Designing a minibinder against a Gammaproteobacteria alpha/beta family hydrolase

The binder covers a surface of this alpha/beta family hydrolase that is built mostly from loops and is rich in proline, lysine and arginine. The binder itself is a helical protein of 64 residues. All structures and binding outcomes here are computed predictions, and none comes from an assay.

Target sequence: MAELLKAAVSAKARMLLCHGAGAPVQSEFCQQLASHLAAQGIDVWGFNFAYMQQCLAGQRRPPPKMPVLIAQLQEELFGMATDLPLILAGKSMGARVVTMLCAGIAGEVPAAVKAVCCYGYPFHPPKKDSWRTGHFDTLRRPVLVMQGERDPFGTAAELCSLSWPEVEVNWLRSADHDFKPLKSSGLTQQQLLQQAAERTGRFIDDVILET

Starting binder sequence: DEEEFEFFFDGGNLDELAEFLEWAFEDDDVDAVDDFFDLARRRNNPRFLDIARPFLEAFREESR

Predicted structure:
């Protein structure tokens, strides 16, 4: 069941945020990102998949296969209030789930869903050439990808010549998969999380204006 | 195989490791999970073993 992570003072949109394979929405990454997003007028709701709820209860459970994750998120999405524009969002594995749902893998999403935001999309396993972008050709909503330049699941150098019709990739300088920069960059993880949230806020503004 | 996993050990990034193992599990790559588990056990790294064990157990249940 989704829970409110951070509330905006005057919300312009509501986000349903799901986690990556190894950590729940209570992780420092998701909590800090949600705080910065709330400053952009976004009510952030976090969803822990069932396996992660079991892990939080002290069990040892891996993520299930993708169809199970998609079904769980879809059930949660249909329970969300629709009085505000809805944004589906995910970190890493969660980004795969939200983009697959947006591509219509489990049928149409509610009309209130206006856009998708990905925080560190896992394009491929490090050093492998097995890309997880086949569904990007059928996306039914605009997709923003906030990606670290040094993210081993998909670096800026690897993606510089690639594009997809509904996908905008925005690069976080020096960042890895968790938006952590090299010390030599002069940046901090907090600055990069804030930059990601600010870009998200502008993306949502643009999407709302079109509708 | 050990070169594939040196990246994770050198970086110490447990979230990236979990994403790699999720990928291996999704593709039914039992050998990748087993190789990582064996490497983590040989290096006596309990943090990595705790992450990998559920994937190995799930693979064994499915391969009955």
């Amino acid at each position: 069941m989704a829970e409110l992570l951070k509330a905006a003072v005057s919300a312009k949109a509501r986000m349903l945020l799901c986690h990556g394979a190894g950590a729940p929405v209570q992780s420092e990454f998701c909590q800090q990102l949600a705080s910065h997003l709330a400053a952009q007028g976004i009510d952030v709701w976090g969803f822990n998949f069932a396996y992660m709820q079991q892990c939080l209860a002290g069990q040892r459970r891996p993520p299930p296969k993708m169809p199970v994750l998609i079904a769980q998120l879809q059930e949660e999405l249909f329970g969300m209030a629709t009085d505000l524009p809805l944004i589906l969002a995910g970190k890493s594995m969660g980004a795969r789930v939200v983009t697959m749902l947006c591509a219509g893998i489990a049928g149409e999403v509610p009309a209130a869903v206006k856009a998708v935001c990905c925080y560190g999309y896992p394009f491929h396993p490090p050093k492998k050439d097995s890309w997880r972008t086949g569904h990007f050709d059928t996306l039914r909503r605009p997709v923003l990808v906030m990606q670290g330049e040094r993210d081993p699941f998909g670096t800026a150098a690897e993606l510089c010549s690639l594009s997809w019709p509904e996908v905008e990739v925005n690069w976080l300088r020096s960042a890895d998969h968790d938006f952590k920069p090299l010390k030599s960059s002069g940046l901090t993880q907090q600055q990069l999380l804030q930059q990601a949230a600010e870009r998200t806020g502008r993306f949502i503004d643009d999407v709302i204006l079109e509708t | 195989d050990e070169e594939e996993f040196e990246f994770f050990f050198d970086g110490g990034n447990l979230d990236e490791l979990a994403e790699f193992l999720e990928w291996a599990f999704e593709d039914d790559d039992v050998d990748a999970v087993d190789d990582f588990f064996d490497l983590a056990r040989r290096r006596n790294n309990p943090r990595f073993l705790d992450i990998a064990r559920p994937f190995l157990e799930a693979f064994r249940e499915e391969s009955r």

Each candidate adds mutations to the best design so far, initially the starting binder. Residues belong to the binder unless marked as the target's.

1. What do A18K, E22K, E26D and F55R do to predicted binding? Result: They impair it greatly. In the starting binder, E22 forms salt bridges with target R96 and R132, and F55 rests on target P62 and P63. The candidate has no reliable bound structure, so its new contacts are unknown. Lysine facing two arginines is a plausible cause, though any of the four mutations may contribute.

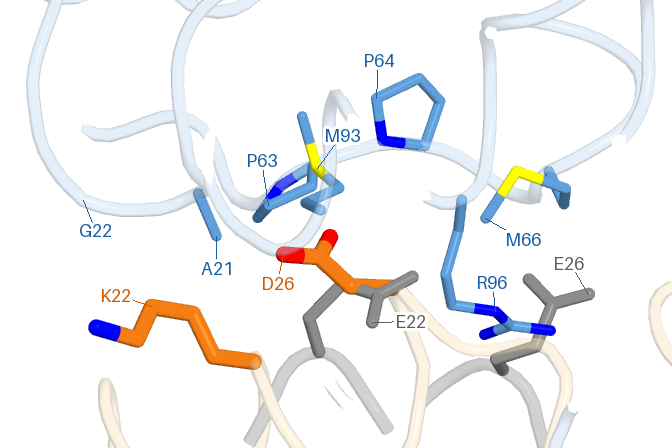
E22K and E26D near target M66, M93 and R96, with old side chains in gray, new ones in orange and target residues in blue. Here and below, any dashes link polar atoms that lie close in one sampled model; a bond that most other predictions lack is treated as absent in the text.

2. Do D15N, E26W, R53Q and P54L make a better or a worse binder? Result: A worse one is predicted, with no dependable placement on the target. D15 and R53 lie near like charges, target D178 and R60 respectively, so neutralizing them looks helpful. Any benefit may be outweighed by losing the hydrogen bond from E26 to the backbone of target M66, or by disturbing the fit of P54 along target R60 to P62.

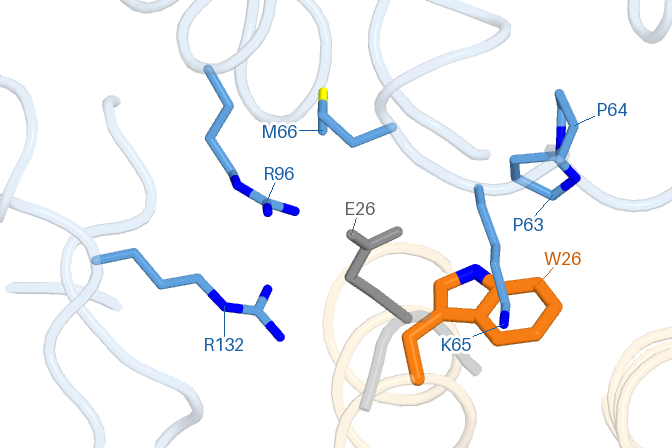
E26W beside target K65, M66, R96 and R132.

3. Following F8V and E22R, how does the candidate compare with the best design so far? Result: It is predicted to bind worse. F8 only grazes target P126, whereas E22 pairs with two target arginines and lies against target A21, P63 and M93. Charge reversal is therefore the likelier cause, although the new arrangement is too uncertain to confirm this.

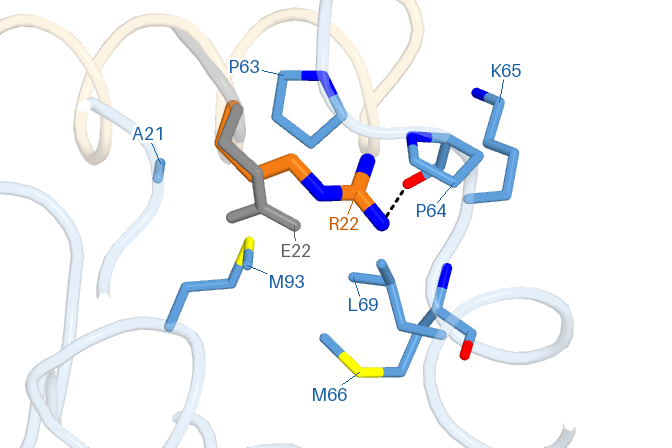
E22R with target A21, P63, M66 and M93.

4. Is the candidate with E3N and F55N expected to keep, gain or lose binding? Result: It is likely to lose a great deal, and no trustworthy complex emerges. E3 has no lasting contact with the target, which points to F55. Aromatic rings stack well against prolines such as target P62 and P63, and a small, polar asparagine probably cannot replace that contact.

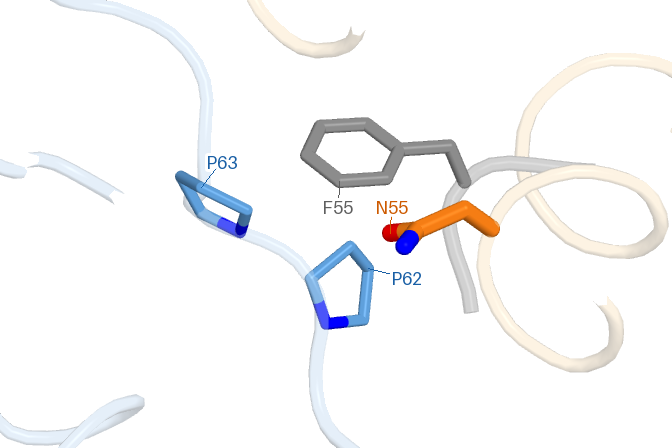
F55N next to target P62 and P63.

5. How do A18L and D28L affect predicted binding? Result: They impair it severely, leaving the binder's position unresolved. A18 sits against target A21, where leucine may be too large. D28 forms a salt bridge with target K65, which leucine cannot make. Either change could explain the loss.

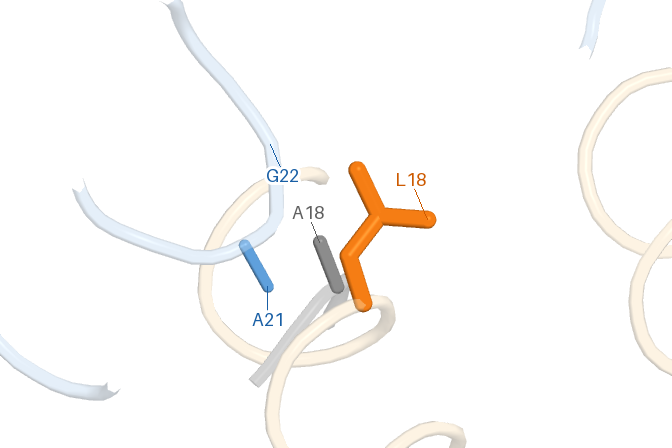
A18L facing target A21 and G22.

6. Would A18I and F25I turn this into a better or a worse binder? Result: A worse binder, by prediction. F25 lies along target P64 and K65, and its backbone forms a hydrogen bond with that lysine. The new contacts cannot be established, but isoleucine branches close to the backbone and may crowd target A21 from position 18 or fit poorly at position 25.

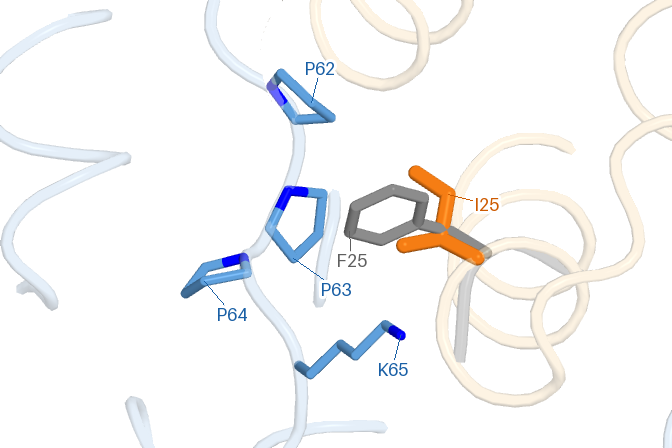
F25I alongside target P62, P63, P64 and K65.

7. With E16Y, E22V, P54I and F55L, how does binding compare with the best design so far? Result: It is computed to be weaker, with no settled binding geometry. Valine cannot keep the salt bridges of E22. The other mutations alter E16, which touches target P152, F153 and H177, and the pair covering target R60 to P63. Added hydrophobicity apparently does not make up for these changes.

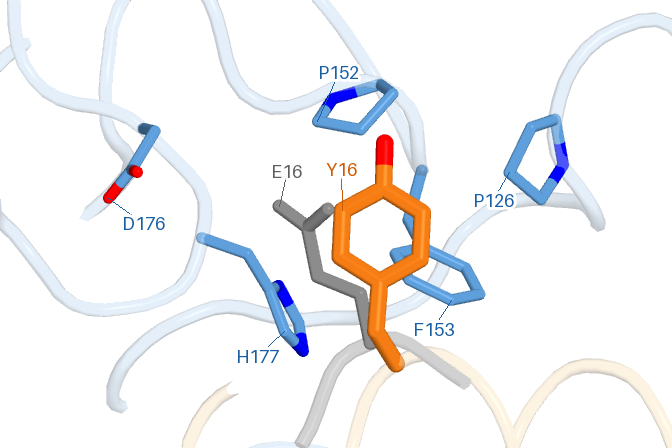
E16Y near target P152, F153, D176 and H177.

8. Should F20Y and W23L be expected to keep, gain or lose binding? Result: A large gain is predicted, and this candidate becomes the best design so far. Y20 keeps the contact with target P125 and adds target P126. W23 lay against target P125, S130 and R132. L23 gives up the serine, reaches target R96 and F153, and makes a backbone hydrogen bond to target R132. Elsewhere, D29 gains a salt bridge with target K128, while F25 loses its hydrogen bond to target K65. The smaller leucine may let the helix settle more snugly, but neither mutation is tested alone.

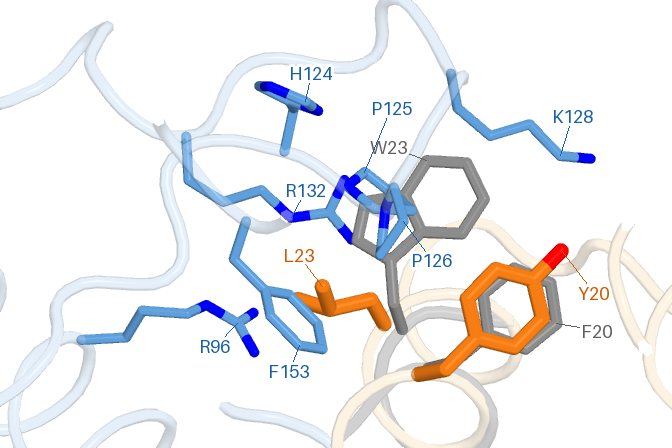
W23L and F20Y among target R96, P125, P126, R132 and F153.

9. What effect do N13D and E19D have on predicted binding? Result: Essentially none, so they are not kept. D13 trades a hydrogen bond to target D178 for a salt bridge with target K180, while lying near the like charges of target D176 and D178. D19 retains hydrogen bonds to target S92 and the A21 backbone but loses the one to the target M93 backbone. It gains a hydrogen bond to target H177 and a salt bridge with target K91, yet also approaches target D178. These gains and costs may cancel.

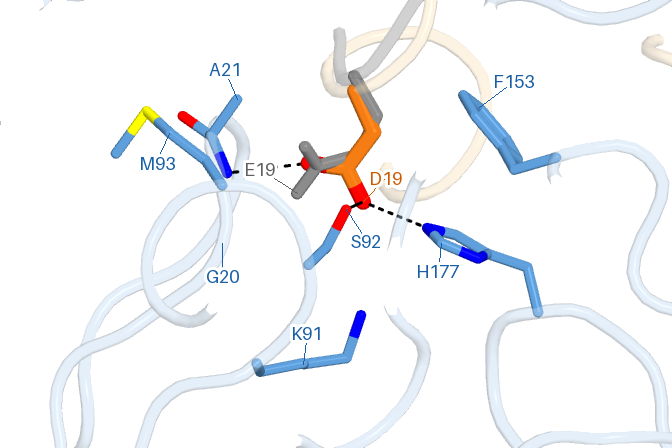
E19D with target A21, K91, S92 and H177.

10. Is the binder better or worse with L23M and F25L? Result: Neither; predicted binding stays comparable, and the best design so far is unchanged. M23 keeps the contacts with target P125, R132 and F153, exchanging target R96 for P122 and H124. L25 leaves target K65 and only brushes target P63, and D28 loses its salt bridge with that lysine. This suggests that position 23 accepts another flexible, nonpolar side chain and that the ring at 25 is dispensable in this setting.

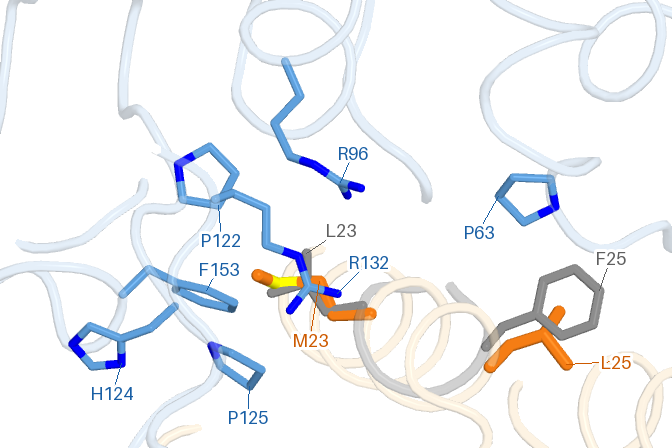
L23M and F25L with target P63, P122, H124, P125 and R132.

11. After L23F and E26F, how does the candidate stand against the best design so far? Result: It is predicted to bind far worse and cannot be placed reliably. F23 returns a rigid ring to the site between target P125, R132 and F153, where it may fit poorly. F26 lacks the carboxylate that accepts a hydrogen bond from the target M66 backbone, a possible weakness shared with E26W.

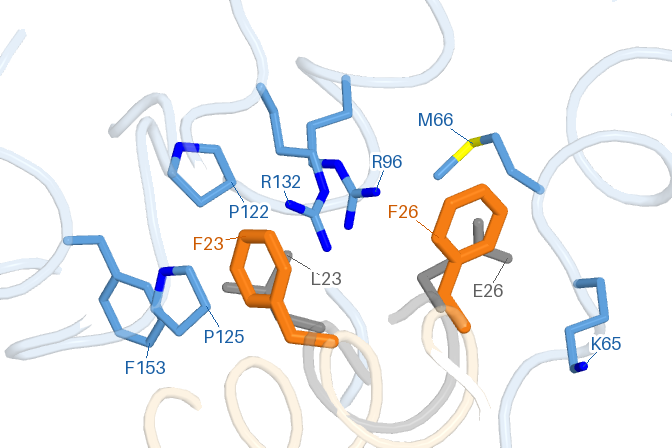
L23F and E26F near target K65, M66, P125 and R132.

12. Are F7M, N13K, A18Y and L23K likely to preserve, strengthen or weaken binding? Result: They are expected to weaken it sharply. With no credible bound structure, the old contacts are the only guide. K23 puts a positive charge where leucine meets target R96 and R132, and Y18 puts a large ring where alanine meets target A21. The contacts of F7 with target P152 and N13 with target D178 may also change.

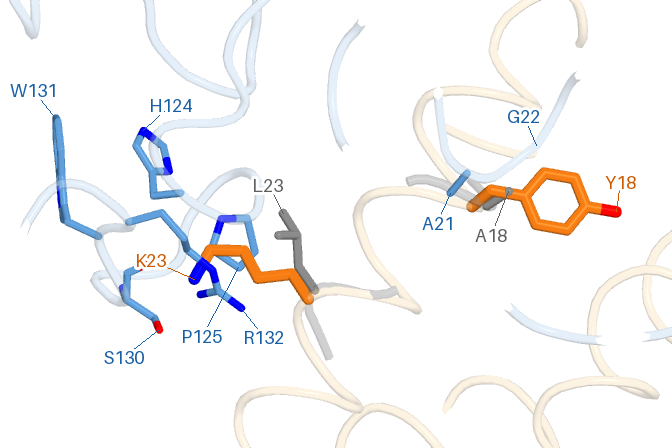
L23K and A18Y, overlaid on the earlier design's pose, with target A21, G22, P125 and R132.

13. What happens to predicted binding with F25P, D50E, P54Y and E62V? Result: It is greatly impaired, and the new contacts are uncertain. Proline at 25 may distort the helix that carries most of the interface. E62V removes a salt bridge with target K65, and the other two mutations alter residues lying against target R60. Their separate effects cannot be untangled.

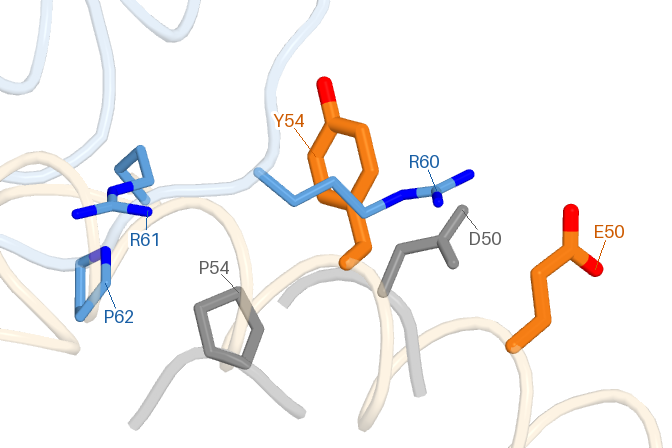
P54Y and D50E, overlaid on the earlier design's pose, with target R60, R61 and P62.

14. Do F7I, E19R, E22R and F25L yield a better or a worse binder? Result: A far worse binder is predicted, without a convincing fit to the target. E19 forms hydrogen bonds with target S92 and the backbone of target A21 and M93, while E22 pairs with target R96. Arginine is longer, positively charged and a hydrogen bond donor, so it probably fills neither role.

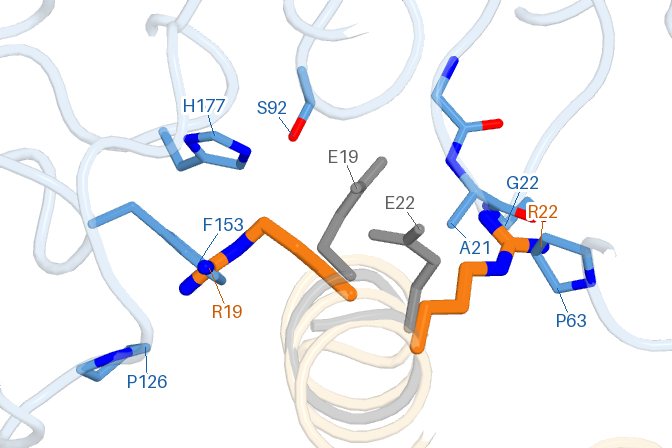
E19R and E22R, overlaid on the earlier design's pose, with target A21, P63, S92 and H177.

15. Is the candidate with F7A, A18S, E19D and P54M expected to keep, gain or lose binding? Result: It is likely to gain, and all four mutations are kept. A7 lets go of target P152, while F8 picks up target P152 and F153. S18 stays against target A21. D19 keeps hydrogen bonds to target A21 and S92 and swaps target M93 for H177. M54 adds target R61 to its contacts with target R60 and P62. Elsewhere, E16 no longer sits near target D176 and D178, and E4 trades its salt bridge with target K128 for contact with target K127. Since E19D brings no net gain alongside N13D, the improvement may depend on the combination.

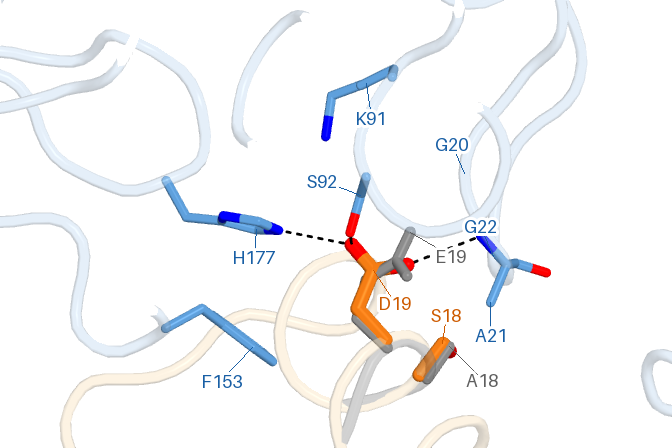
E19D and A18S with target A21, S92, F153 and H177.

The best design overall is candidate 15, which carries F7A, A18S, E19D, F20Y, W23L and P54M and is predicted to bind far better than the starting binder.

Final sequence: DEEEFEAFFDGGNLDELSDYLELAFEDDDVDAVDDFFDLARRRNNPRFLDIARMFLEAFREESR

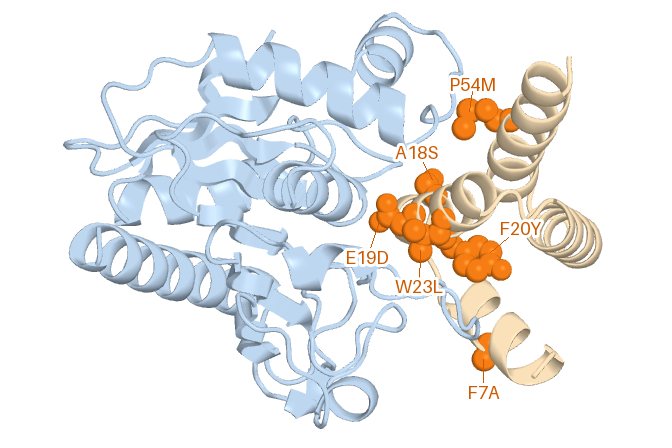
The whole final complex, with the target in pale blue, the binder in pale orange and side chains that differ from the start as orange spheres.

What does this target want from a binder? The predictions favor an acidic second helix as the core of the interface. Aspartate or glutamate at 19 bonds to target A21 and S92, E22 pairs with target R96, and E26 bonds to the target M66 backbone. Just beyond, D27, D28 and D29 meet target R132, K65 and K128, respectively.

For packing, the predictions favor a small alanine or serine at 18, and tyrosine at 20 together with leucine or methionine at 23 against target P125. On the fourth helix, M54 and an aromatic F55 cover target R60 to P63.

They disfavor positive charge at 19, 22 or 23, bulk at 18, aromatic rings at 23 or 26, proline within the second helix, and polar replacements for F55. Every candidate combines mutations, so these preferences for single positions remain inferences.